User: How can a small helical binder cover a site where exposed hydrophobic side chains lie among backbone groups and charges that need polar partners? The target is the HTH-type transcriptional regulator CatM.

Target: MNLRHMRYFIAVAEELSFTQAAVRLHIAQPPLSQQIRQLEEELGVTLFQRTKRHVQLTDAGQVFYIHAKQILRATDVAALEAQRAERGEIGRLSVGFFEHMSYTLLPPIYRAFCERFPDVEVVLRWFPVVDQADALLRGDVDIAFMRPTSQFDGISTETLLTEPFVLAIPEHHPLASQDSVALSQCATERFVLYAPKLAPDFHTMIYRLCAEAGFTPNAALEVGQIYACLGLVSSGVGLALVPSSVQRIHLEHLTYRPIQGQMPLVKVMLGWRTSNTSPLLQSFIDTAKEVMTAFEHERP

Starting binder: MSEKEIEYLRLKLVLQTQLLEYKEEVLQNADEPDAYTRVFEITMDDFSQIAEFMRKEGINPDVVDEYKDKVRDVYRKAVEANS

Predicted starting complex, target first:
């Protein structure tokens, strides 16, 4: 069993087609099929079920897919670390973040960290928020911005920010003339909501908030990206509930208003593999906590 | 210009903005195919939501297919760059 077996297996597992995997790998299909058969023989299992027009992972194939991806990522990390050791570099830190962090929390943290540790290479990696835990476990990043989610064994977390929702409103909407808005005033409005598969906690929280205000939100559509959400609000499609830090994002025809009453709080956390005890990682966490103390004391 | 024509132009701007955001995603994560593939899927789903909204509002959604093709082209070129 070798790394070529794993690369070929992953390509077939992701394409669910030997022909398409061969195209992706820039090889002919017969050698690809031979390598997969050799891998299956060596493992003593069947990784794919192949019918007339279908290729599917078996249960063994699904388990092996998870581990093969992790192994390949580990080899890339090992090669990079060997190169840095030979060159005598101080350190390298990879940071995962999701889309609105690049306009809110990340810039001041990144700036403060780079000022304190100018000899550290900081590598920034974008992932959708729901993928950040997997990125940590795969080793794609050393530390990630996260939201609270289902428990993940092997990930430690630190809360950086707790914040309320605010209402994103088309600029000329009648409610935008108010200093704050009661959510019950929005009962007959259209809403741009978060896709349940990509932001299940936000979806649940928003429906609960609306129910407590006496209504079920009229979902005009559901999107998986905050920037699409804000663009749709600015176009006049409807209203949206967003975390208050999103207010740093400015679009024409879009404004924000506080929501009256007691709001549940949304968390932003840092997450890292529990086994990672790097002092450099701890320095990033400490820097982030210091910056967030100043950020939380800022008033609109 | 009618209210529907204005709404159409604003929704088209949303599509164009998301195309530009996807181009930026590919540039920032050129060495992470899993990342830009994931965002490609989300962007295509969001475009489908916009098309369905346009149909409900009586707005011709054909422009969404044009922008889906543009996003596909960005994704394909990223995959072909083999990086």
């Amino acid at each position: 069993m070798n790394l070529r077996h794993m690369r070929y297996f992953i390509a077939v597992a992701e394409e669910l087609s030997f022909t398409q995997a061969a195209v992706r790998l820039h090889i002919a299909q017969p050698p690809l099929s031979q390598q997969i058969r050799q891998l299956e023989e060596e493992l003593g299992v069947t990784l794919f079920q192949r019918t007339k027009r279908h290729v599917q992972l078996t249960d063994a194939g699904q388990v092996f897919y998870i581990h093969a991806k992790q192994i390949l990522r580990a080899t890339d990390v090992a090669a990079l670390e060997a190169q840095r050791a030979e060159r005598g570099e101080i350190g390298r830190l990879s940071v995962g973040f999701f889309e609105h962090m690049s306009y809110t929390l990340l810039p001041p943290i990144y700036r403060a960290f780079c000022e304190r540790f100018p000899d550290v290479e900081v590598v920034l990696r974008w992932f959708p928020v729901v993928d950040q835990a997997d990125a940590l476990l795969r080793g794609d990043v050393d530390i990630a911005f996260m939201r609270p989610t289902s428990q993940f064994d092997g990930i430690s977390t630190e809360t950086l920010l707790t914040e309320p929702f605010v209402l994103a409103i088309p600029e000329h909407h009648p409610l935008a003339s108010q200093d704050s808005v009661a959510l019950s005033q929005c009962a007959t409005e259209r809403f741009v909501l978060y896709a349940p598969k990509l932001a299940p906690d936000f979806h649940t929280m928003i429906y609960r908030l609306c129910a407590e205000a006496g209504f079920t939100p009229n979902a005009a559509l559901e999107v998986g990206q905050i920037y699409a959400c804000l663009g749709l609000v600015s176009s006049g499609v409807g209203l949206a509930l967003v975390p208050s830090s999103v207010q740093r994002i400015h679009l024409e025809h879009l404004t924000y208003r506080p929501i009256q009453g007691q709001m549940p709080l949304v968390k932003v956390m840092l997450g890292w593999r529990t086994s990672n005890t790097s002092p450099l990682l701890q320095s990033f966490i400490d820097t982030a906590k210091e910056v967030m103390t100043a950020f939380e004391h800022e008033r609109p | 210009m009618s209210e529907k024509e204005i709404e159409y132009l604003r929704l088209k701007l949303v599509l164009q903005t998301q195309l530009l955001e996807y181009k930026e995603e590919v540039l920032q994560n050129a060495d992470e195919p899993d990342a830009y593939t994931r965002v490609f899927e989300i962007t295509m789903d969001d475009f489908s939501q916009i098309a369905e909204f346009m149909r409900k509002e009586g707005i011709n959604p054909d422009v969404v297919d044009e922008y889906k093709d543009k996003v596909r082209d960005v994704y394909r070129k990223a995959v072909e760059a083999n990086s």

Expert: It has to bury the hydrophobic surface while compensating any polar group it takes out of water. All structures and binding outcomes here are computed predictions, not measurements. Each step is compared with the parent, the best design so far, and edits always name binder residues.

User: Q18 rests against target A228, and I42 against target P128, L198, G224 and Q225. Does Q18→W/I42→W favour binding or disfavour it?

Expert: It strongly disfavours predicted binding, so the parent stays. No reliable pose emerges. The two rings may be too bulky, though neither can be blamed alone.

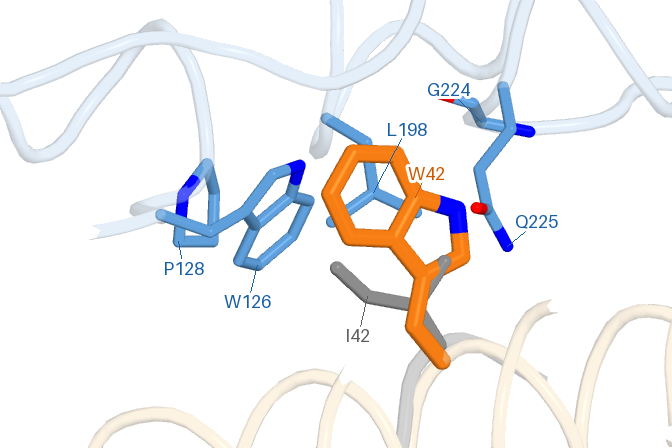
I42→W beside target W126, P128, L198, G224 and Q225, with the old side chain gray, the new orange and target residues blue. The close-ups each come from a single predicted structure, whose polar contacts are dashed; the discussion ignores those that don't recur across predictions.

User: E25, in helix 1, only grazes target W126. How would E25→H change engagement?

Expert: It greatly strengthens predicted engagement and is carried forward. H25 packs against W126, while binder I42 loses contact with target P128. An imidazole probably suits the indole surface better than a carboxylate does.

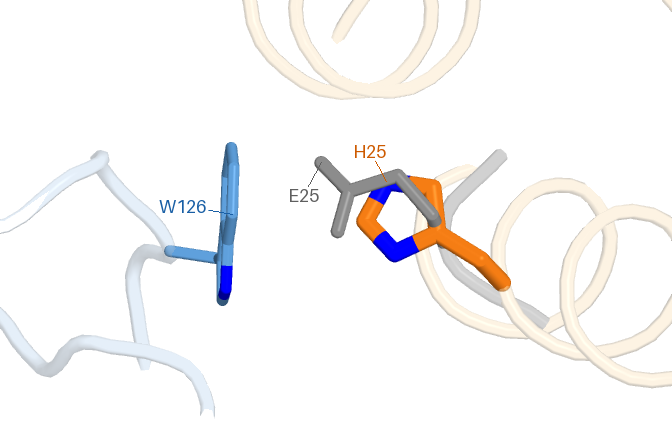
E25→H beside target W126.

User: In helix 1, V14 touches target G231 and L232, and E21 touches target Y227. Does V14→L/E21→Q undermine what the parent does well?

Expert: No, it roughly keeps pace in the prediction, but is not retained. Both positions keep their partners. Binder I42 regains target P128 while binder I50 loses target L232, perhaps an even trade.

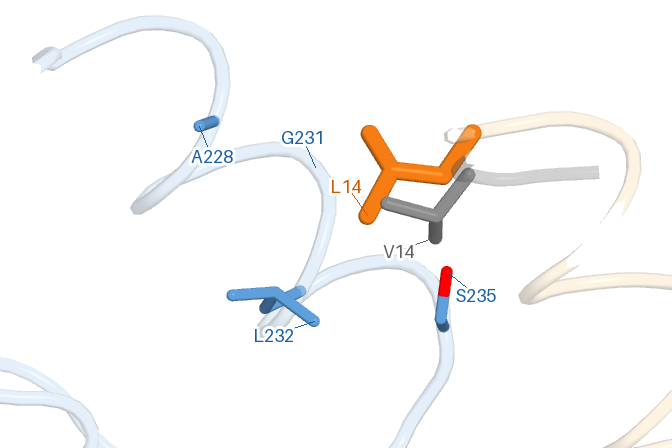
V14→L beside target A228, G231, L232 and S235.

User: D46, in helix 2, touches target V223 and hydrogen-bonds to Q225 and the G224 backbone. Does D46→W favour binding?

Expert: It heavily disfavours predicted binding and is dropped. The binder has no dependable placement, plausibly because a bulky indole cannot replace a compact hydrogen-bond acceptor against this loop.

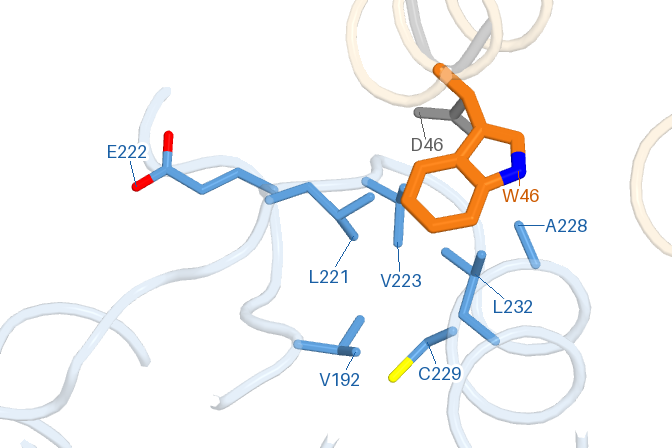
D46→W laid onto the parent's pose, near target L221, E222, V223 and A228.

User: How would Q18→W/E21→V, at the contacts with target A228 and Y227, change engagement?

Expert: Modelled engagement weakens sharply, and the parent stays. Both contacts survive and binder I42 regains target P128, but binder V14 loses target L232. These small shifts do not readily explain so large a loss.

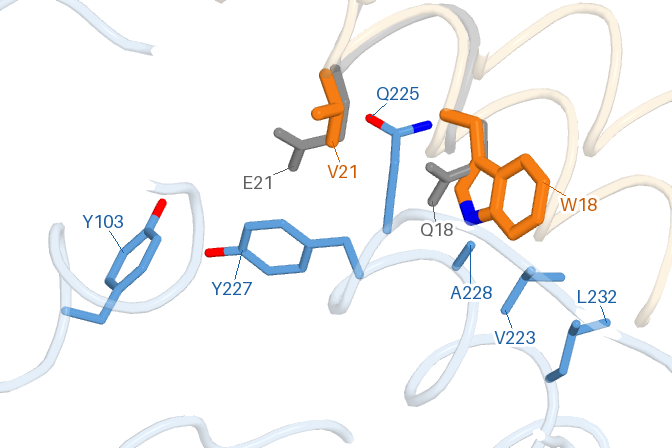
Q18→W/E21→V near target Y103, Y227, A228 and L232.

User: Binder loop residue E32 forms a salt bridge with target R125, and F53 in helix 2 nestles among target R190, A220, L221 and V237. Does E32→D/F53→H undermine the parent?

Expert: Yes, predicted binding is worse, so neither edit stays. D32 keeps the bridge. H53 touches L221 and hydrogen-bonds to the A220 backbone but loses R190 and V237, and binder Q49 loses L221. Reduced hydrophobic packing is a plausible cause, though the edits are not separated.

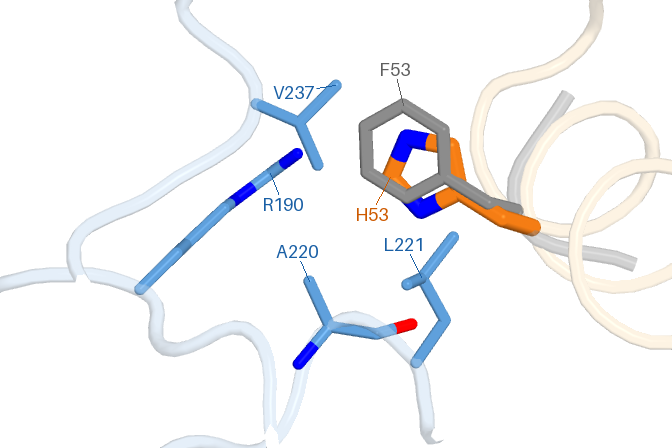
F53→H among target R190, A220, L221 and V237.

User: I42, in helix 2, lies against target L198, G224 and Q225. Does I42→D favour binding or disfavour it?

Expert: It strongly disfavours computed binding and is set aside. No convincing pose remains, probably because a carboxylate is costly to bury where isoleucine supplies nonpolar packing.

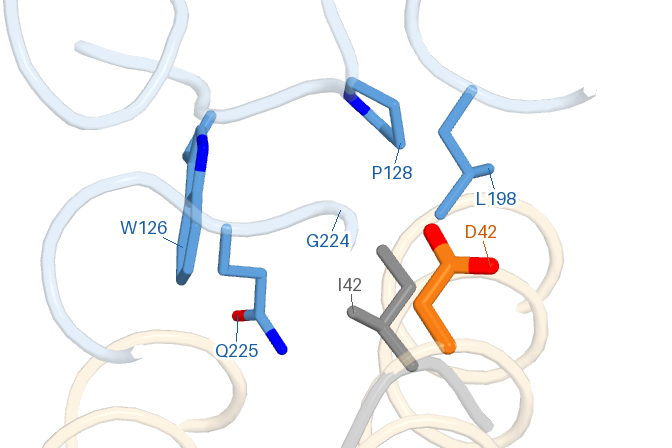
I42→D near target P128, L198, G224 and Q225.

User: A35, in helix 2, scarcely reaches target W126. How would A35→L change engagement?

Expert: It weakens predicted engagement, so alanine stays. L35 does pack against W126, which leaves the loss unexplained by contacts. Touching more of the target is not necessarily a gain.

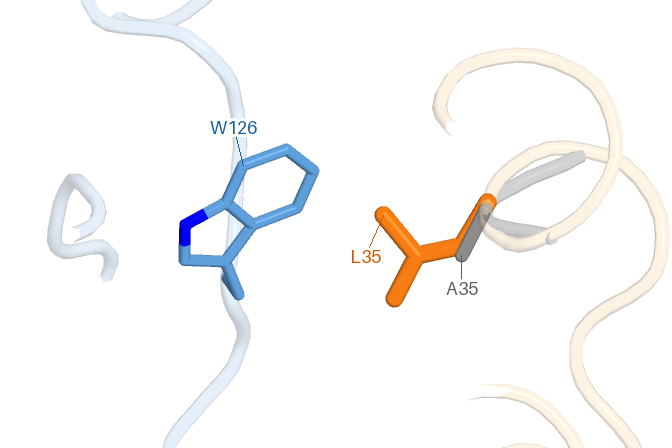
A35→L beside target W126, with the parent laid onto the new pose.

User: D46 holds the target's G224–Q225 loop, while Q49 touches target L221 and E222 and hydrogen-bonds to the latter's backbone. Does D46→S/Q49→R undermine that arrangement?

Expert: Yes, predicted binding falls steeply, and the pair is dropped. The pose becomes uncertain. Serine may be too short to reach the loop, or arginine may fit poorly along the strand.

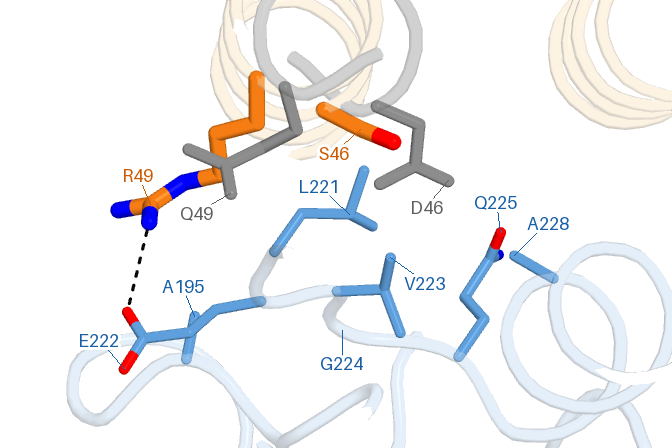
D46→S/Q49→R near target L221, E222, V223, G224 and Q225.

User: Does Q18→E/D46→Q, at the contact with target A228 and the hydrogen bonds to that same loop, favour binding?

Expert: It greatly disfavours predicted binding, leaving the parent in place. There is no trustworthy pose. Added charge beside A228 or a longer, neutral side chain against the loop could each be responsible.

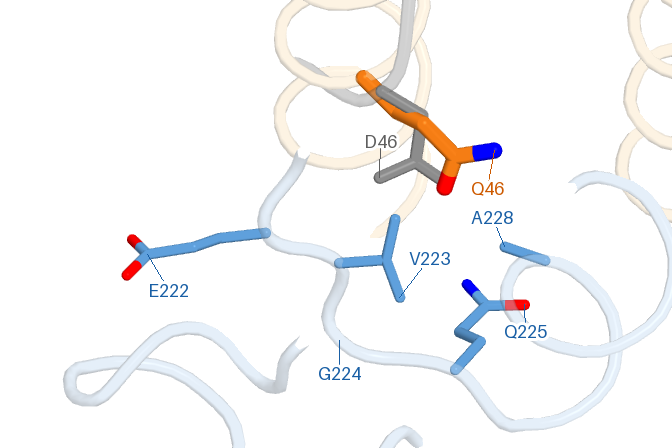
D46→Q near target V223, G224 and Q225.

User: E7, in helix 1, just brushes target R190, and F53 occupies the patch between target R190, A220, L221 and V237. How would E7→W/F53→R change engagement?

Expert: Engagement is expected to be far weaker, and neither edit is kept. The binder cannot be placed with confidence. Arginine may suit a largely nonpolar patch beside R190 poorly, although W7 could contribute.

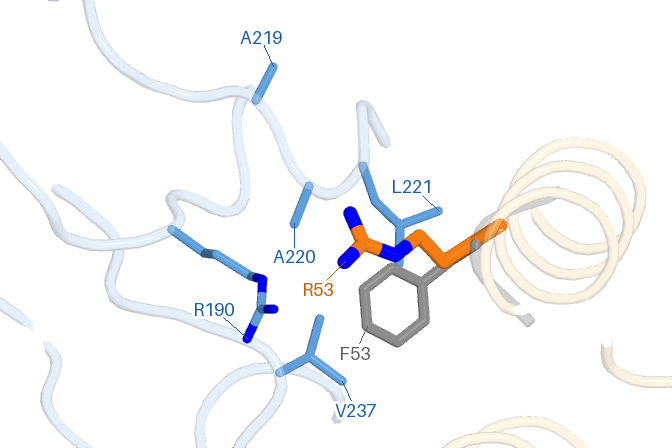
F53→R among target R190, A220, L221 and V237.

User: R38, in helix 2, lies on target W126 and P128 and pairs with D131, while Q49 lines target L221 and E222. Does R38→L/Q49→N undermine the parent?

Expert: Yes, severely in the prediction, so the parent stands. L38 touches P128 and D131 but lacks the salt bridge and the W126 contact, and N49 retains only the E222 backbone hydrogen bond. Binder D31 gains a bridge to target R125, but binder E32 meets the like charge of target D140. Lost packing and poorer charge pairing may both matter.

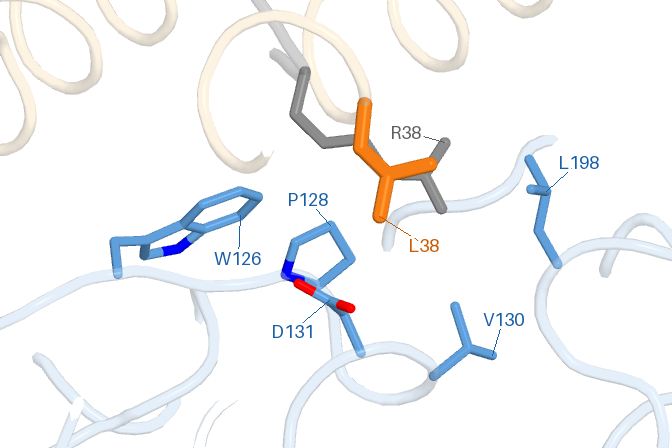
R38→L near target W126, P128 and D131.

User: Does F53→I alone, in the patch around target L221 and V237, favour binding or disfavour it?

Expert: It strongly disfavours modelled binding and is discarded. No reliable pose is found, suggesting that hydrophobicity is insufficient without the reach and flat shape of a ring.

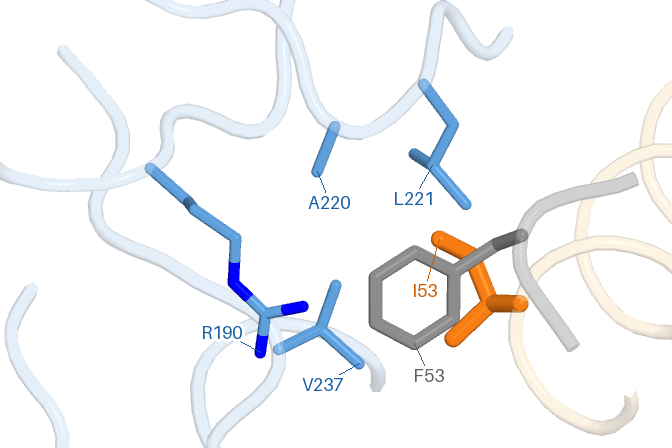
F53→I among target R190, A220, L221 and V237.

User: V39, in helix 2, touches target W126, and F53 fills that same L221 patch. How would V39→A/F53→D change engagement?

Expert: Predicted engagement is much weaker, so both are dropped. The placement is unresolved. Trading the ring for a charge probably hurts, in line with the other edits at position 53, while the share of A39 is unknown.

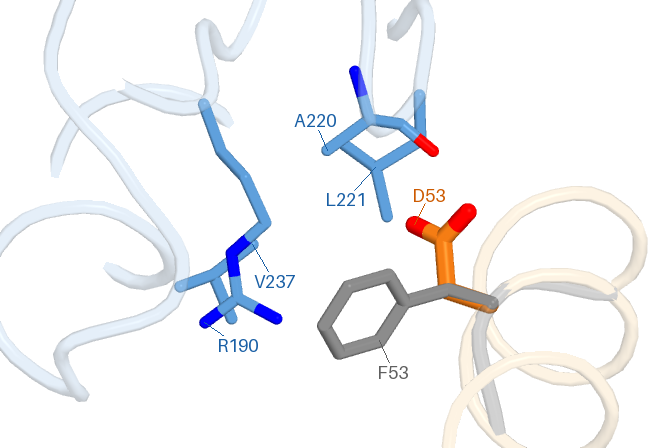
F53→D laid onto the parent's pose, among target R190, A220, L221 and V237.

User: With E7 skimming target R190 and V39 against target W126, does E7→L/V39→K undermine the parent?

Expert: No, it builds on it, improving predicted binding, and both edits carry forward. K39 keeps W126, packs against and hydrogen-bonds to target Q225, and forms a salt bridge with target E99. L7 only grazes target S235 and V237. Lysine's nonpolar stem and charged tip may suit this mixed surface, but its effect is not isolated.

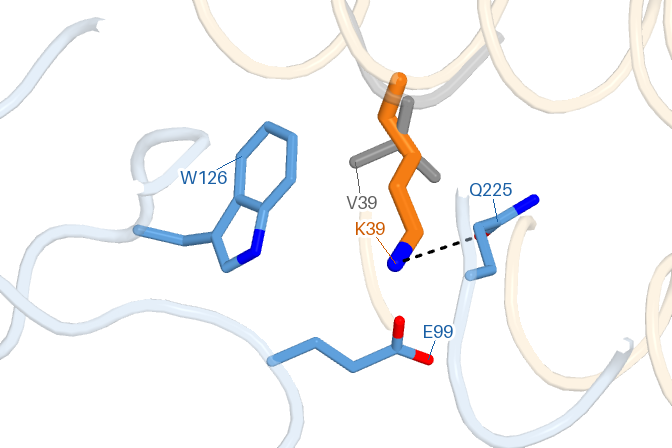
V39→K beside target E99, W126 and Q225.

User: In helix 1, R10 touches target S235, and L13 has no lasting target contact. Does R10→K/L13→R favour binding?

Expert: It favours predicted binding and becomes the parent. K10 keeps S235, and R13 forms a salt bridge with target E252. Binder I42 regains target P128, while binder K39 loses its bridge to target E99. The new charge pair may help, though either edit could contribute.

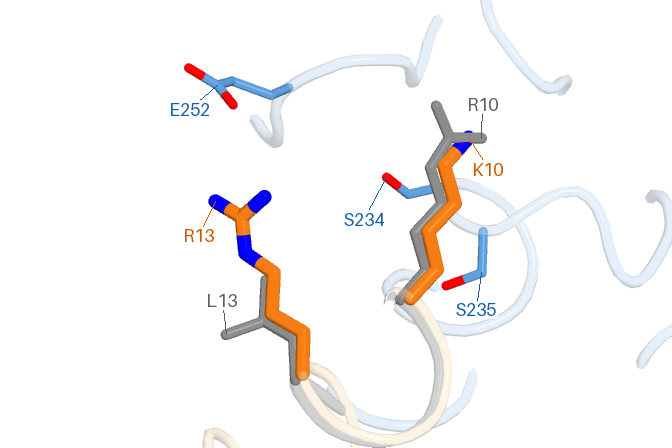
R10→K/L13→R near target S234, S235 and E252.

User: Which design ranks best overall?

Expert: The one carrying E7→L/R10→K/L13→R/E25→H/V39→K, which has a confidently modelled interface and is predicted to bind far better than the start.

Its sequence: MSEKEILYLKLKRVLQTQLLEYKEHVLQNADEPDAYTRKFEITMDDFSQIAEFMRKEGINPDVVDEYKDKVRDVYRKAVEANS

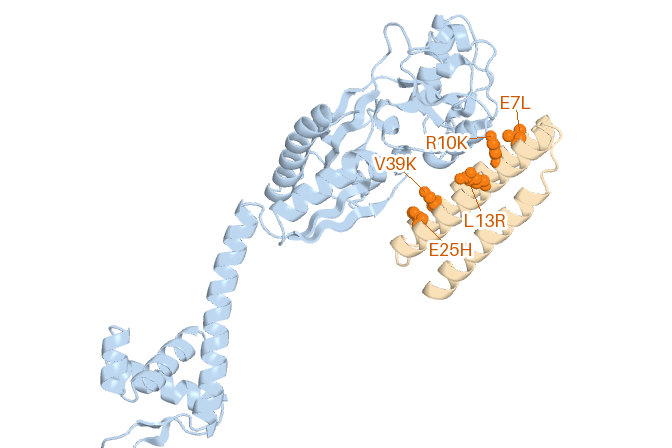
The whole complex, with the target pale blue, the binder pale orange and side chains that differ from the start as orange spheres.

User: What does this target want from a binder?

Expert: Along binder helix 2, the predictions favour an aliphatic side chain at 42, a compact hydrogen-bond acceptor at 46 for the target's G224–Q225 loop, and a hydrophobic aromatic ring at 53. Single edits support all three. Paired edits suggest keeping long polar side chains around them: R38 for target D131, K39 for target W126 and Q225, and Q49 for the target's E222 backbone.

On helix 1, the clearest preference is histidine over glutamate at 25, against target W126. Binder V14 and Q18 cover the target helix around A228 and L232, and a positive charge at 13 may help by reaching target E252.

The predictions argue against aspartate at 42, tryptophan at 46, losing the ring at 53 and enlarging A35 to leucine. Tryptophan or glutamate at 18 is also suspect, though each appears only alongside another edit.